The binder covers a patch on its target, a DUF2845 domain-containing protein from Aeromonadaceae, that centres on a short helix of nonpolar residues. Neighbouring strands and loops add a tryptophan, a valine and several charged side chains, most of them acidic. The binder is a helical minibinder of 93 residues.

Target sequence: MFHRIFILLFWLWAWSAQADSMRCNNHLIIDGDPIALLVLHCGEPLVREPAYRYLRNRYGHWHQYPDGERWTYHFGRYQFMQIVTIRDGVITRIENGPRG

Starting binder sequence: MSEAERLVDRAYRKYSENGSPEAREKFFNFIKIVIKQLGSPERRRKYLRILRAAREGGGEFSFEMGRRILRKILREASEEDIRIFRILVRLYV

Co-folded model of the target and the binder:
């Protein structure tokens, strides 16, 4: 009884600790993957755009700095779009966008 | 001429056509992206070191140096690496 409950809790805990992900053609794409895996399994994105970050400079003013790329994937009418942030050819974040 | 060599020459011509410092930086970054896609961690470390060295020592990174680095990478490339490179050329060049 106890170790069966522990196994279930462990699996739930591991699931909740998993990083951002998306699935394309039975392949799981996660943070840290090279964009080659993204393109190979998911194809070309619908939209490619520059990504930026906003940081305070040493004078306290907000400035916009280049921070890689943002790729948007659309997989179907009833699925959330996937927004993939990429820096130096490596995936740094995957998040849901609007439903397409 | 192999497909890999044609693709390297295409990237070289595109980035070098106006010769600006911005184009040089973009070519450098493109080569970094190519290296980051290699499956072997040893090859990734090797070529990242070579790419960084091409900029150090007071000299500026040149388009011809970048061309030579890409040729070296692709000379030892697998068919999968060449397929990935074709995709990267399409996306960034």
């Amino acid at each position: 009884m106890f170790h069966r409950i522990f196994i279930l809790l462990f699996w739930l805990w591991a699931w909740s600790a998993q990083a951002d992900s998306m699935r394309c053609n039975n392949h799981l794409i996660i943070d840290g993957d090279p964009i080659a895996l993204l393109v190979l399994h998911c194809g070309e994105p619908l939209v490619r755009e520059p990504a930026y970050r906003y940081l305070r400079n040493r004078y306290g003013h907000w400035h916009q700095y280049p921070d890689g790329e943002r790729w948007t994937y659309h997989f179907g009418r009833y699925q959330f779009m996937q927004i993939v942030t990429i820096r130096d050819g490596v995936i740094t974040r995957i998040e849901n966008g609007p439903r397409g | 001429m192999s497909e890999a060599e044609r693709l390297v020459d295409r990237a070289y011509r595109k980035y070098s056509e106006n010769g600006s410092p911005e184009a040089r930086e973009k070519f450098f970054n493109f080569i970094k992206i190519v290296i980051k896609q290699l499956g072997s961690p040893e090859r990734r470390r090797k070529y990242l070191r070579i790419l960084r060295a091409a900029r150090e020592g007071g000299g500026e990174f040149s388009f011809e140096m970048g061309r030579r680095i890409l040729r070296k990478i692709l000379r030892e490339a697998s068919e999968e690496d060449i397929r990935i490179f074709r995709i990267l050329v399409r996306l960034y060049v």

The target's helix presents Ile35, Ala36, Leu37, Val39 and Leu40. Its strands supply Arg48, Glu69, Trp71 and Val90, and its loops Pro34, Glu44, Asp88 and Gly89. In the starting design, binder helix 2 meets the region around target Asp88, while binder helix 5 runs across the nonpolar helix toward target Trp71. All structures here are computed, and every effect on binding is a judgment drawn from a prediction model's assessment of the interface, with nothing measured.

The first variant combines p.Arg83Phe and p.Arg90His, both in binder helix 5. Arg83 only grazes target Leu40, whereas Arg90 forms a salt bridge with target Glu44. Against the starting design, the predicted effect is strongly negative. The variant cannot be placed reliably on the target, so there are no new contacts to read. Histidine is shorter than arginine and mostly neutral, which makes a lost salt bridge a plausible cause, but the two changes cannot be separated.

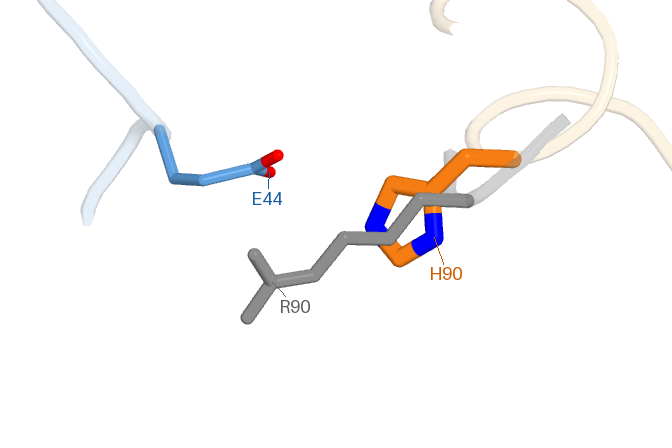
The change p.Arg90His beside target Glu44, with the old side chain in gray, the new one in orange and the target in blue. Here and below, any dashes link polar atoms that lie close in one sampled model; the text goes by what most predictions agree on, which may be fewer bonds.

The starting design remains the current lead and receives p.Leu91Lys. Leu91, in helix 5, rests against target Glu44, Arg48 and Trp71, and its backbone hydrogen-bonds to Arg48. Computed binding goes down sharply, and no dependable complex emerges. Lysine probably suits this site poorly because it brings a positive charge close to Arg48 and gives up leucine's branched nonpolar surface.

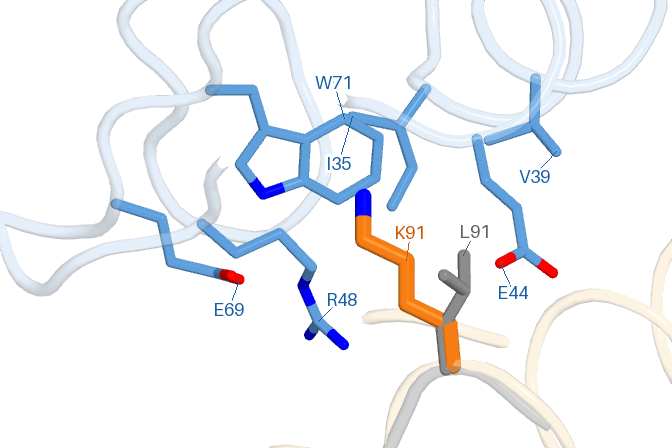
The p.Leu91Lys variant laid onto the earlier design's pose, with target Ile35, Val39, Glu44, Arg48, Glu69 and Trp71.

Next, p.Gln37Asn in helix 2 is paired with p.Ile82Val in helix 5. Gln37 hydrogen-bonds to the backbone of target Ile35, Ala36 and Gly89, while Ile82 has no lasting contact with the target. The result is a large predicted gain, and this variant becomes the current lead. Asn37 keeps those hydrogen bonds and also lies against target Pro34; Val82 stays out of the interface. An amide shorter by one methylene may fit more snugly against the target backbone, although neither change is tested alone and the credit belongs to the pair.

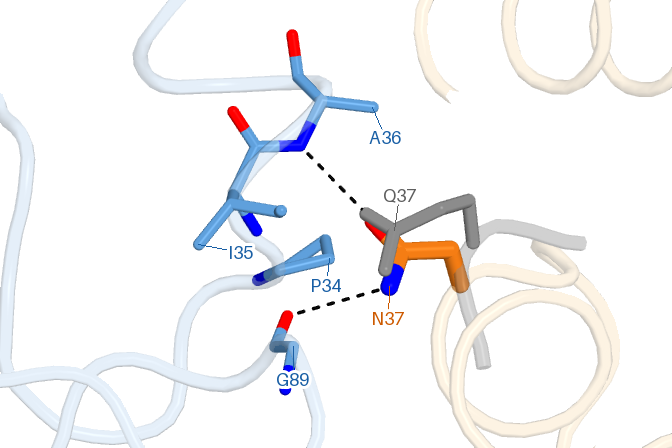
The change p.Gln37Asn with target Pro34, Ile35, Ala36 and Gly89.

On this new background, p.Asn37Leu replaces the asparagine that touches target Pro34 and bonds to the backbone of Ile35, Ala36 and Gly89. It is predicted to be severely damaging, leaving the binder without a credible placement. Leucine is close to asparagine in size and shape, but its side chain cannot form hydrogen bonds. The likely lesson is that this stretch of target backbone needs a polar partner.

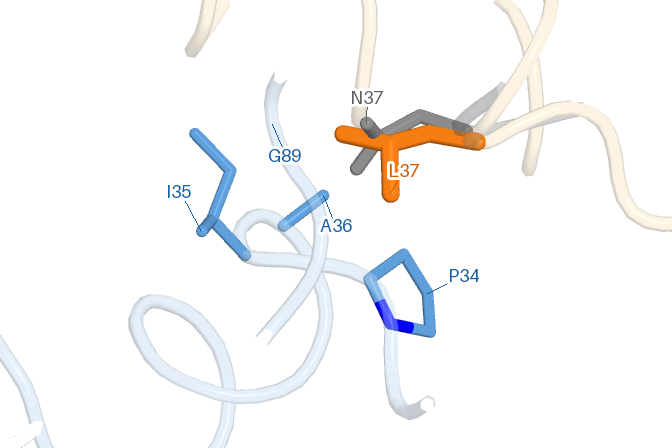
The p.Asn37Leu variant overlaid on the earlier design's pose, near target Pro34, Ile35, Ala36 and Gly89.

Near the end of helix 5, p.Tyr92Lys exchanges a tyrosine that leans on target Ile35 and Glu69 and hydrogen-bonds to the latter. A large predicted loss follows, and the bound arrangement becomes uncertain. Lysine could in principle pair with the glutamate, but opposite charge appears to be no substitute for a ring that covers nonpolar surface while positioning a hydroxyl.

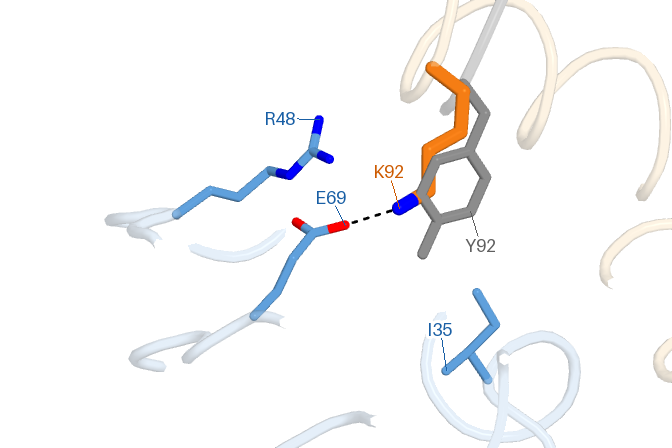
The change p.Tyr92Lys with target Ile35, Arg48 and Glu69.

Another variant joins p.Ile87Phe to p.Leu91Lys, one turn apart in helix 5. In the current lead, Ile87 contacts target Val39 and Leu40, and Leu91 contacts target Arg48 and Trp71, with its backbone bonded to Arg48. The predicted effect is heavily negative, with no trustworthy model of the complex. The lysine alone causes a large loss in the starting design and could explain this one, so little can be concluded about the phenylalanine.

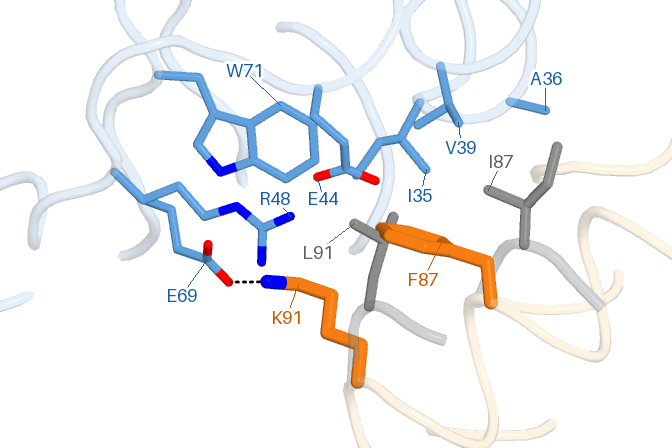
The changes p.Leu91Lys and p.Ile87Phe among target Ile35, Ala36, Val39, Glu44, Arg48, Glu69 and Trp71.

The change p.Glu17Arg reverses a charge in binder helix 1, where Glu17 makes no consistent contact with the target. Computed binding goes up, and Arg17 is carried forward in the current lead. The arginine makes no consistent contact either, so the contacts do not explain the gain. A longer-range attraction to the target's acidic residues is possible, as is an effect on the binder's own fold.

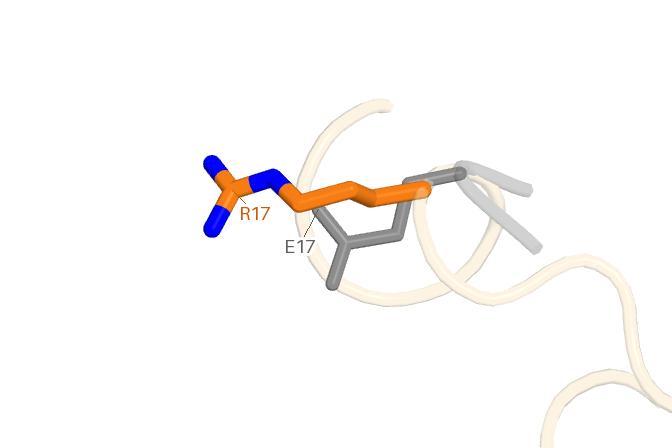
The change p.Glu17Arg, with no target residue close enough to draw.

Back in helix 5, p.Ile87Met puts a flexible, unbranched side chain in place of the isoleucine that sits on target Val39. This gives a predicted loss. Met87 reaches both Ala36 and Val39 of the target, but binder Asn37 loses touch with target Pro34, binder Arg83 with target Leu40, and binder Leu91 with target Val39. The longer side chain may shift how the binder is seated, so that a local contact comes at the expense of packing elsewhere.

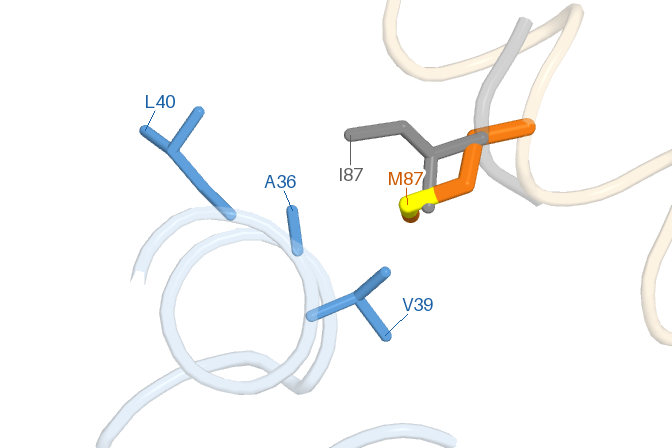
The change p.Ile87Met with target Ala36, Val39 and Leu40.

The pair p.Arg83Leu and p.Ile87Phe alters the same face of helix 5, where Arg83 now lies against target Leu40 and Ile87 against target Val39. Computed binding falls steeply, and the binder finds no well-defined position. Both variants containing Phe87 fare badly, which would fit a ring too bulky for the site. However, both variants that replace Arg83 also fare badly, and neither change is isolated.

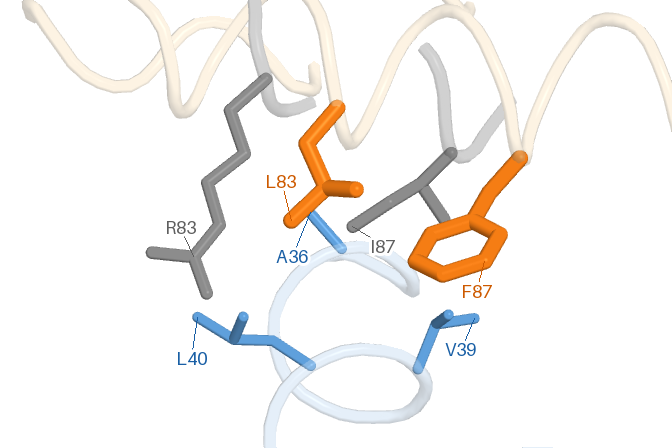
The changes p.Ile87Phe and p.Arg83Leu with target Ala36, Val39 and Leu40.

With p.Leu91Ile, a helix 5 side chain is swapped for its isomer. Leu91 in the current lead touches target Val39, Arg48 and Trp71 and makes its backbone hydrogen bond to Arg48. The predicted loss is large. Ile91 retains that bond and the contacts with Val39 and Trp71, but no longer packs against Arg48. Branching nearer the backbone probably fills the site less well. Taken with the lysine result, this suggests that position 91 depends on shape as well as nonpolar character.

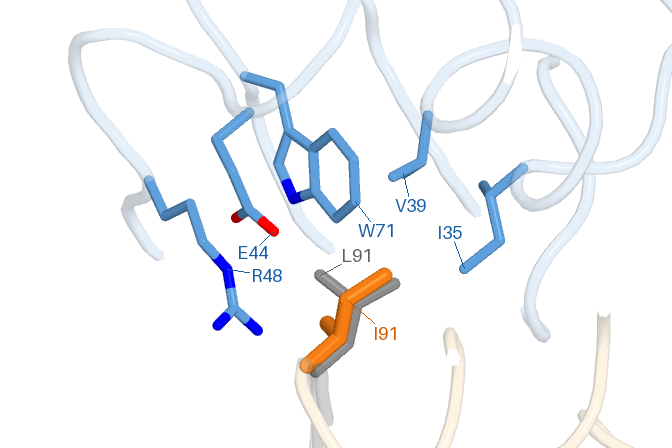
The change p.Leu91Ile with target Ile35, Val39, Glu44, Arg48 and Trp71.

In helix 1, p.Arg13Asp reverses the charge of a residue with no stable target contact. Computed binding is essentially unchanged, and the current lead stays. Asp13 is also clear of the target, and the contact between binder Arg83 and target Leu40 disappears at no evident cost. Since this change makes the binder more negative, net charge alone seems an incomplete explanation for the gain at position 17.

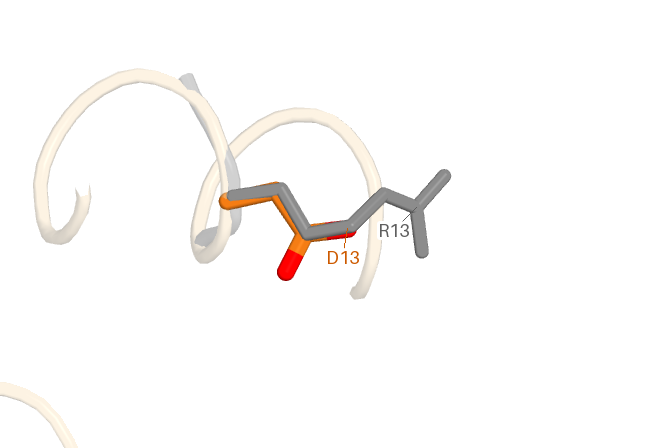
The change p.Arg13Asp, with no target residue near enough to show.

The change p.Ile84Tyr introduces an aromatic ring in helix 5, where Ile84 touches target Ala36. It is predicted to be advantageous and joins the current lead. Tyr84 spans target Ala36 and Leu37. Binder Ile87 also gains contacts with target Ala36 and Leu40, and binder Leu88 with Ala36, while binder Arg83 parts from Leu40. The ring appears to have room here, letting helix 5 cover the target's nonpolar helix more fully.

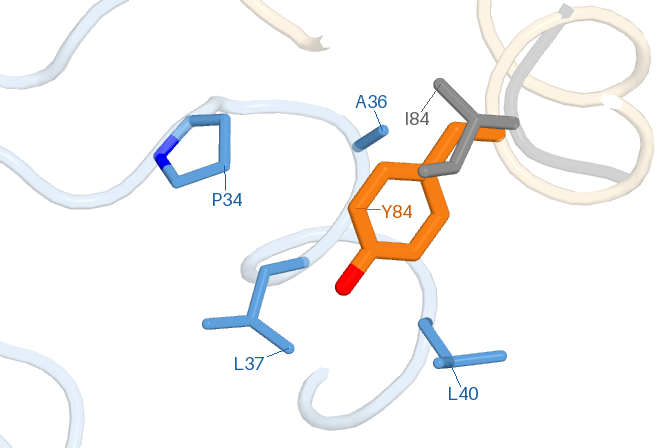
The change p.Ile84Tyr with target Pro34, Ala36, Leu37 and Leu40.

In helix 2, p.Ile33Glu replaces an isoleucine nestled against target Asp88 and Gly89. The predicted effect is strongly negative. Glu33 still touches both residues, but binder Lys36 loses its salt bridge to target Asp88 and its contact with target Val90, and binder Leu88 separates from target Ala36. Repulsion between the new carboxylate and Asp88 is the likely cause, with the disturbance spreading to other contacts.

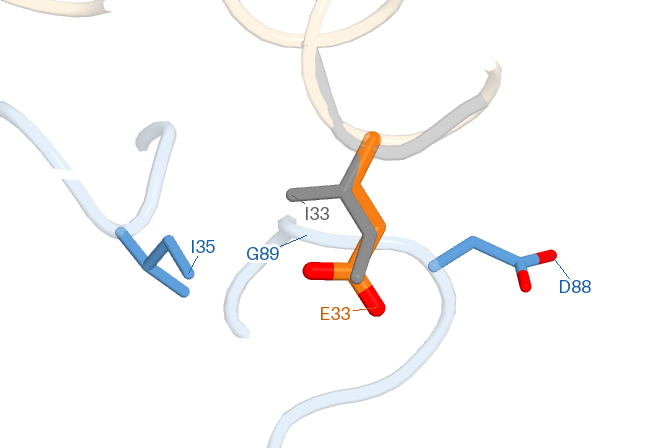
The change p.Ile33Glu with target Ile35, Asp88 and Gly89.

Two changes in binder helix 4, p.Met65Gln and p.Leu74Met, involve residues that do not regularly meet the target. Together they are predicted to be tolerated, with about the same computed binding, and they are not kept. Neither new side chain engages the target, which probably accounts for the neutral result.

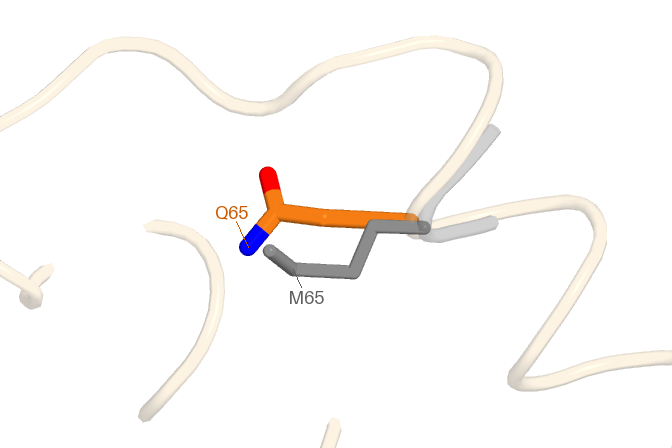
The change p.Met65Gln, with no target residue within drawing range.

A variant with p.Lys32Trp and p.Ile87Ala alters helices 2 and 5 together. Lys32 lies against target Asp88 and forms a salt bridge with it, while Ile87 covers target Ala36, Val39 and Leu40. Computed binding goes down a long way. Trp32 only brushes Asp88, and binder Ile33 and Lys36 lose their hold on that residue, including the Lys36 salt bridge. Ala87 keeps only target Leu40, which binder Tyr84 now also reaches. Lost charge pairing and thinner nonpolar packing are both plausible causes, in unknown proportion.

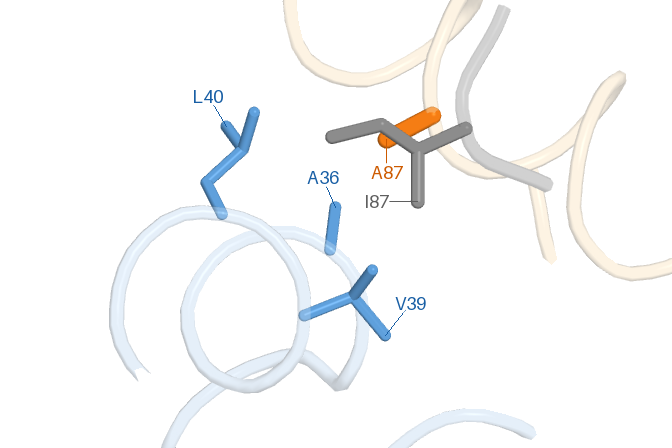
The change p.Ile87Ala with target Ala36, Val39 and Leu40.

In binder helix 3, p.Arg49Ser shortens and neutralizes a side chain that has no persistent partner on the target. The predicted effect is neutral, so the current lead is retained. Ser49 has no such partner either, and the interface seems not to depend on this arginine.

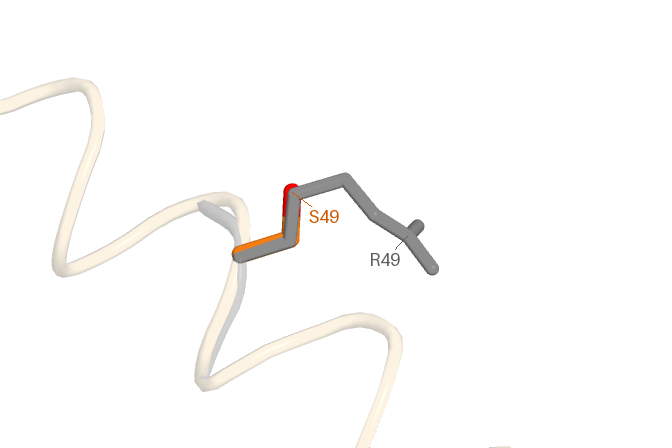
The change p.Arg49Ser, with no target residue close enough to appear.

The change p.Asn37Ser places a smaller polar residue in helix 2, where Asn37 meets target Pro34 and hydrogen-bonds to the backbone of Ile35, Ala36 and Gly89. A large predicted loss results. Ser37 makes only glancing contact with Pro34 and Ala36, and the hydrogen bonds are gone. Glutamine and asparagine make these bonds, whereas serine and leucine both fare badly, so the site seems to need an amide's reach and its ability to both donate and accept.

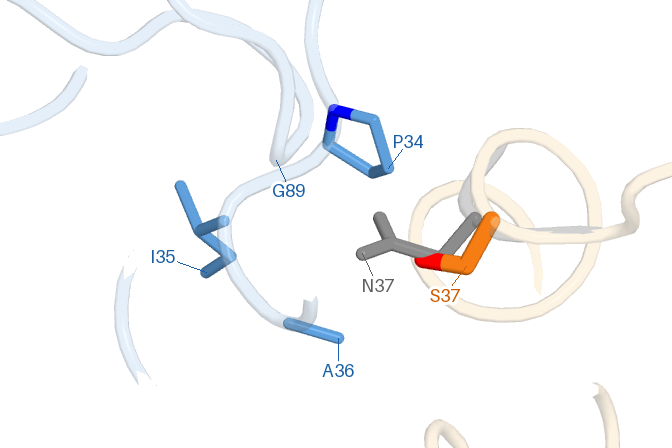
The change p.Asn37Ser with target Pro34, Ile35, Ala36 and Gly89.

In helix 5, p.Leu88Lys replaces the leucine that rests on target Ile35 and Ala36. It is predicted to be highly damaging, and no convincing bound structure is obtained. The probable reason is the cost of burying a charged amine against nonpolar side chains that cannot replace the water around it.

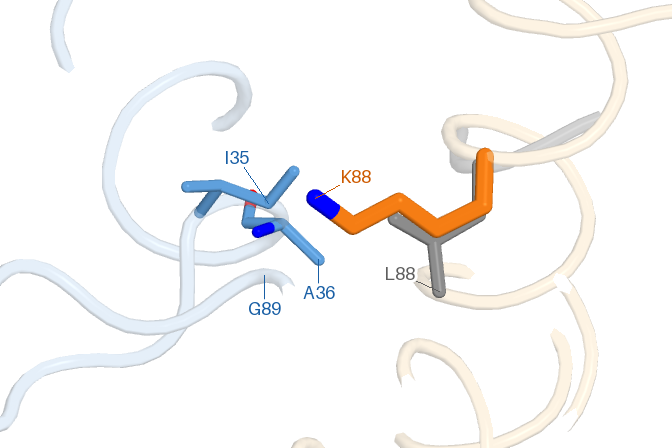
The p.Leu88Lys variant superposed on the earlier design's pose, with target Ile35, Ala36 and Gly89.

The best design overall carries p.Glu17Arg, p.Gln37Asn, p.Ile82Val and p.Ile84Tyr. It shows a large predicted gain over the starting design, and its interface is modelled with confidence.

Final binder sequence: MSEAERLVDRAYRKYSRNGSPEAREKFFNFIKIVIKNLGSPERRRKYLRILRAAREGGGEFSFEMGRRILRKILREASEEDVRYFRILVRLYV

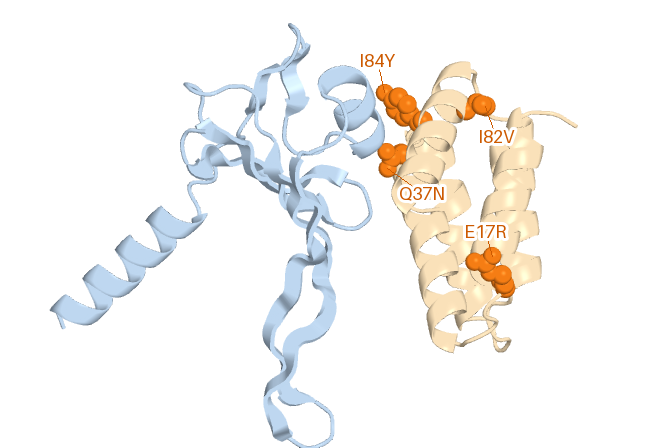
The whole final complex, with the target in pale blue, the binder in pale orange and the side chains that differ from the start as orange spheres.

Against this target, the predictions favor a closely fitted nonpolar face supported by specific polar contacts. On binder helix 5, that means tyrosine at 84 over target Ala36 and Leu37, isoleucine at 87 over Ala36, Val39 and Leu40, leucine at 88 over Ile35 and Ala36, and leucine at 91 against Val39, Arg48 and Trp71. Binder Tyr92 covers target Ile35 and hydrogen-bonds to Glu69. Binder Arg90 pairs with target Glu44, although its contribution is never isolated.

On binder helix 2, the predictions favor an amide at 37, asparagine in the best design, to bond with the backbone of target Ile35, Ala36 and Gly89. Around target Asp88 they favor nonpolar Ile33, with binder Lys32 and Lys36 supplying modelled salt bridges. Away from the interface, arginine at 17 is preferred to glutamate for reasons the contacts leave open.

The predictions argue against lysine at binder positions 88, 91 or 92, an acidic residue at 33, and loss of the amide at 37. Even conservative nonpolar swaps need care, since methionine at 87 and isoleucine at 91 both lower computed binding. Of the positions tested on helix 5, only 84 shows a predicted gain from a larger side chain.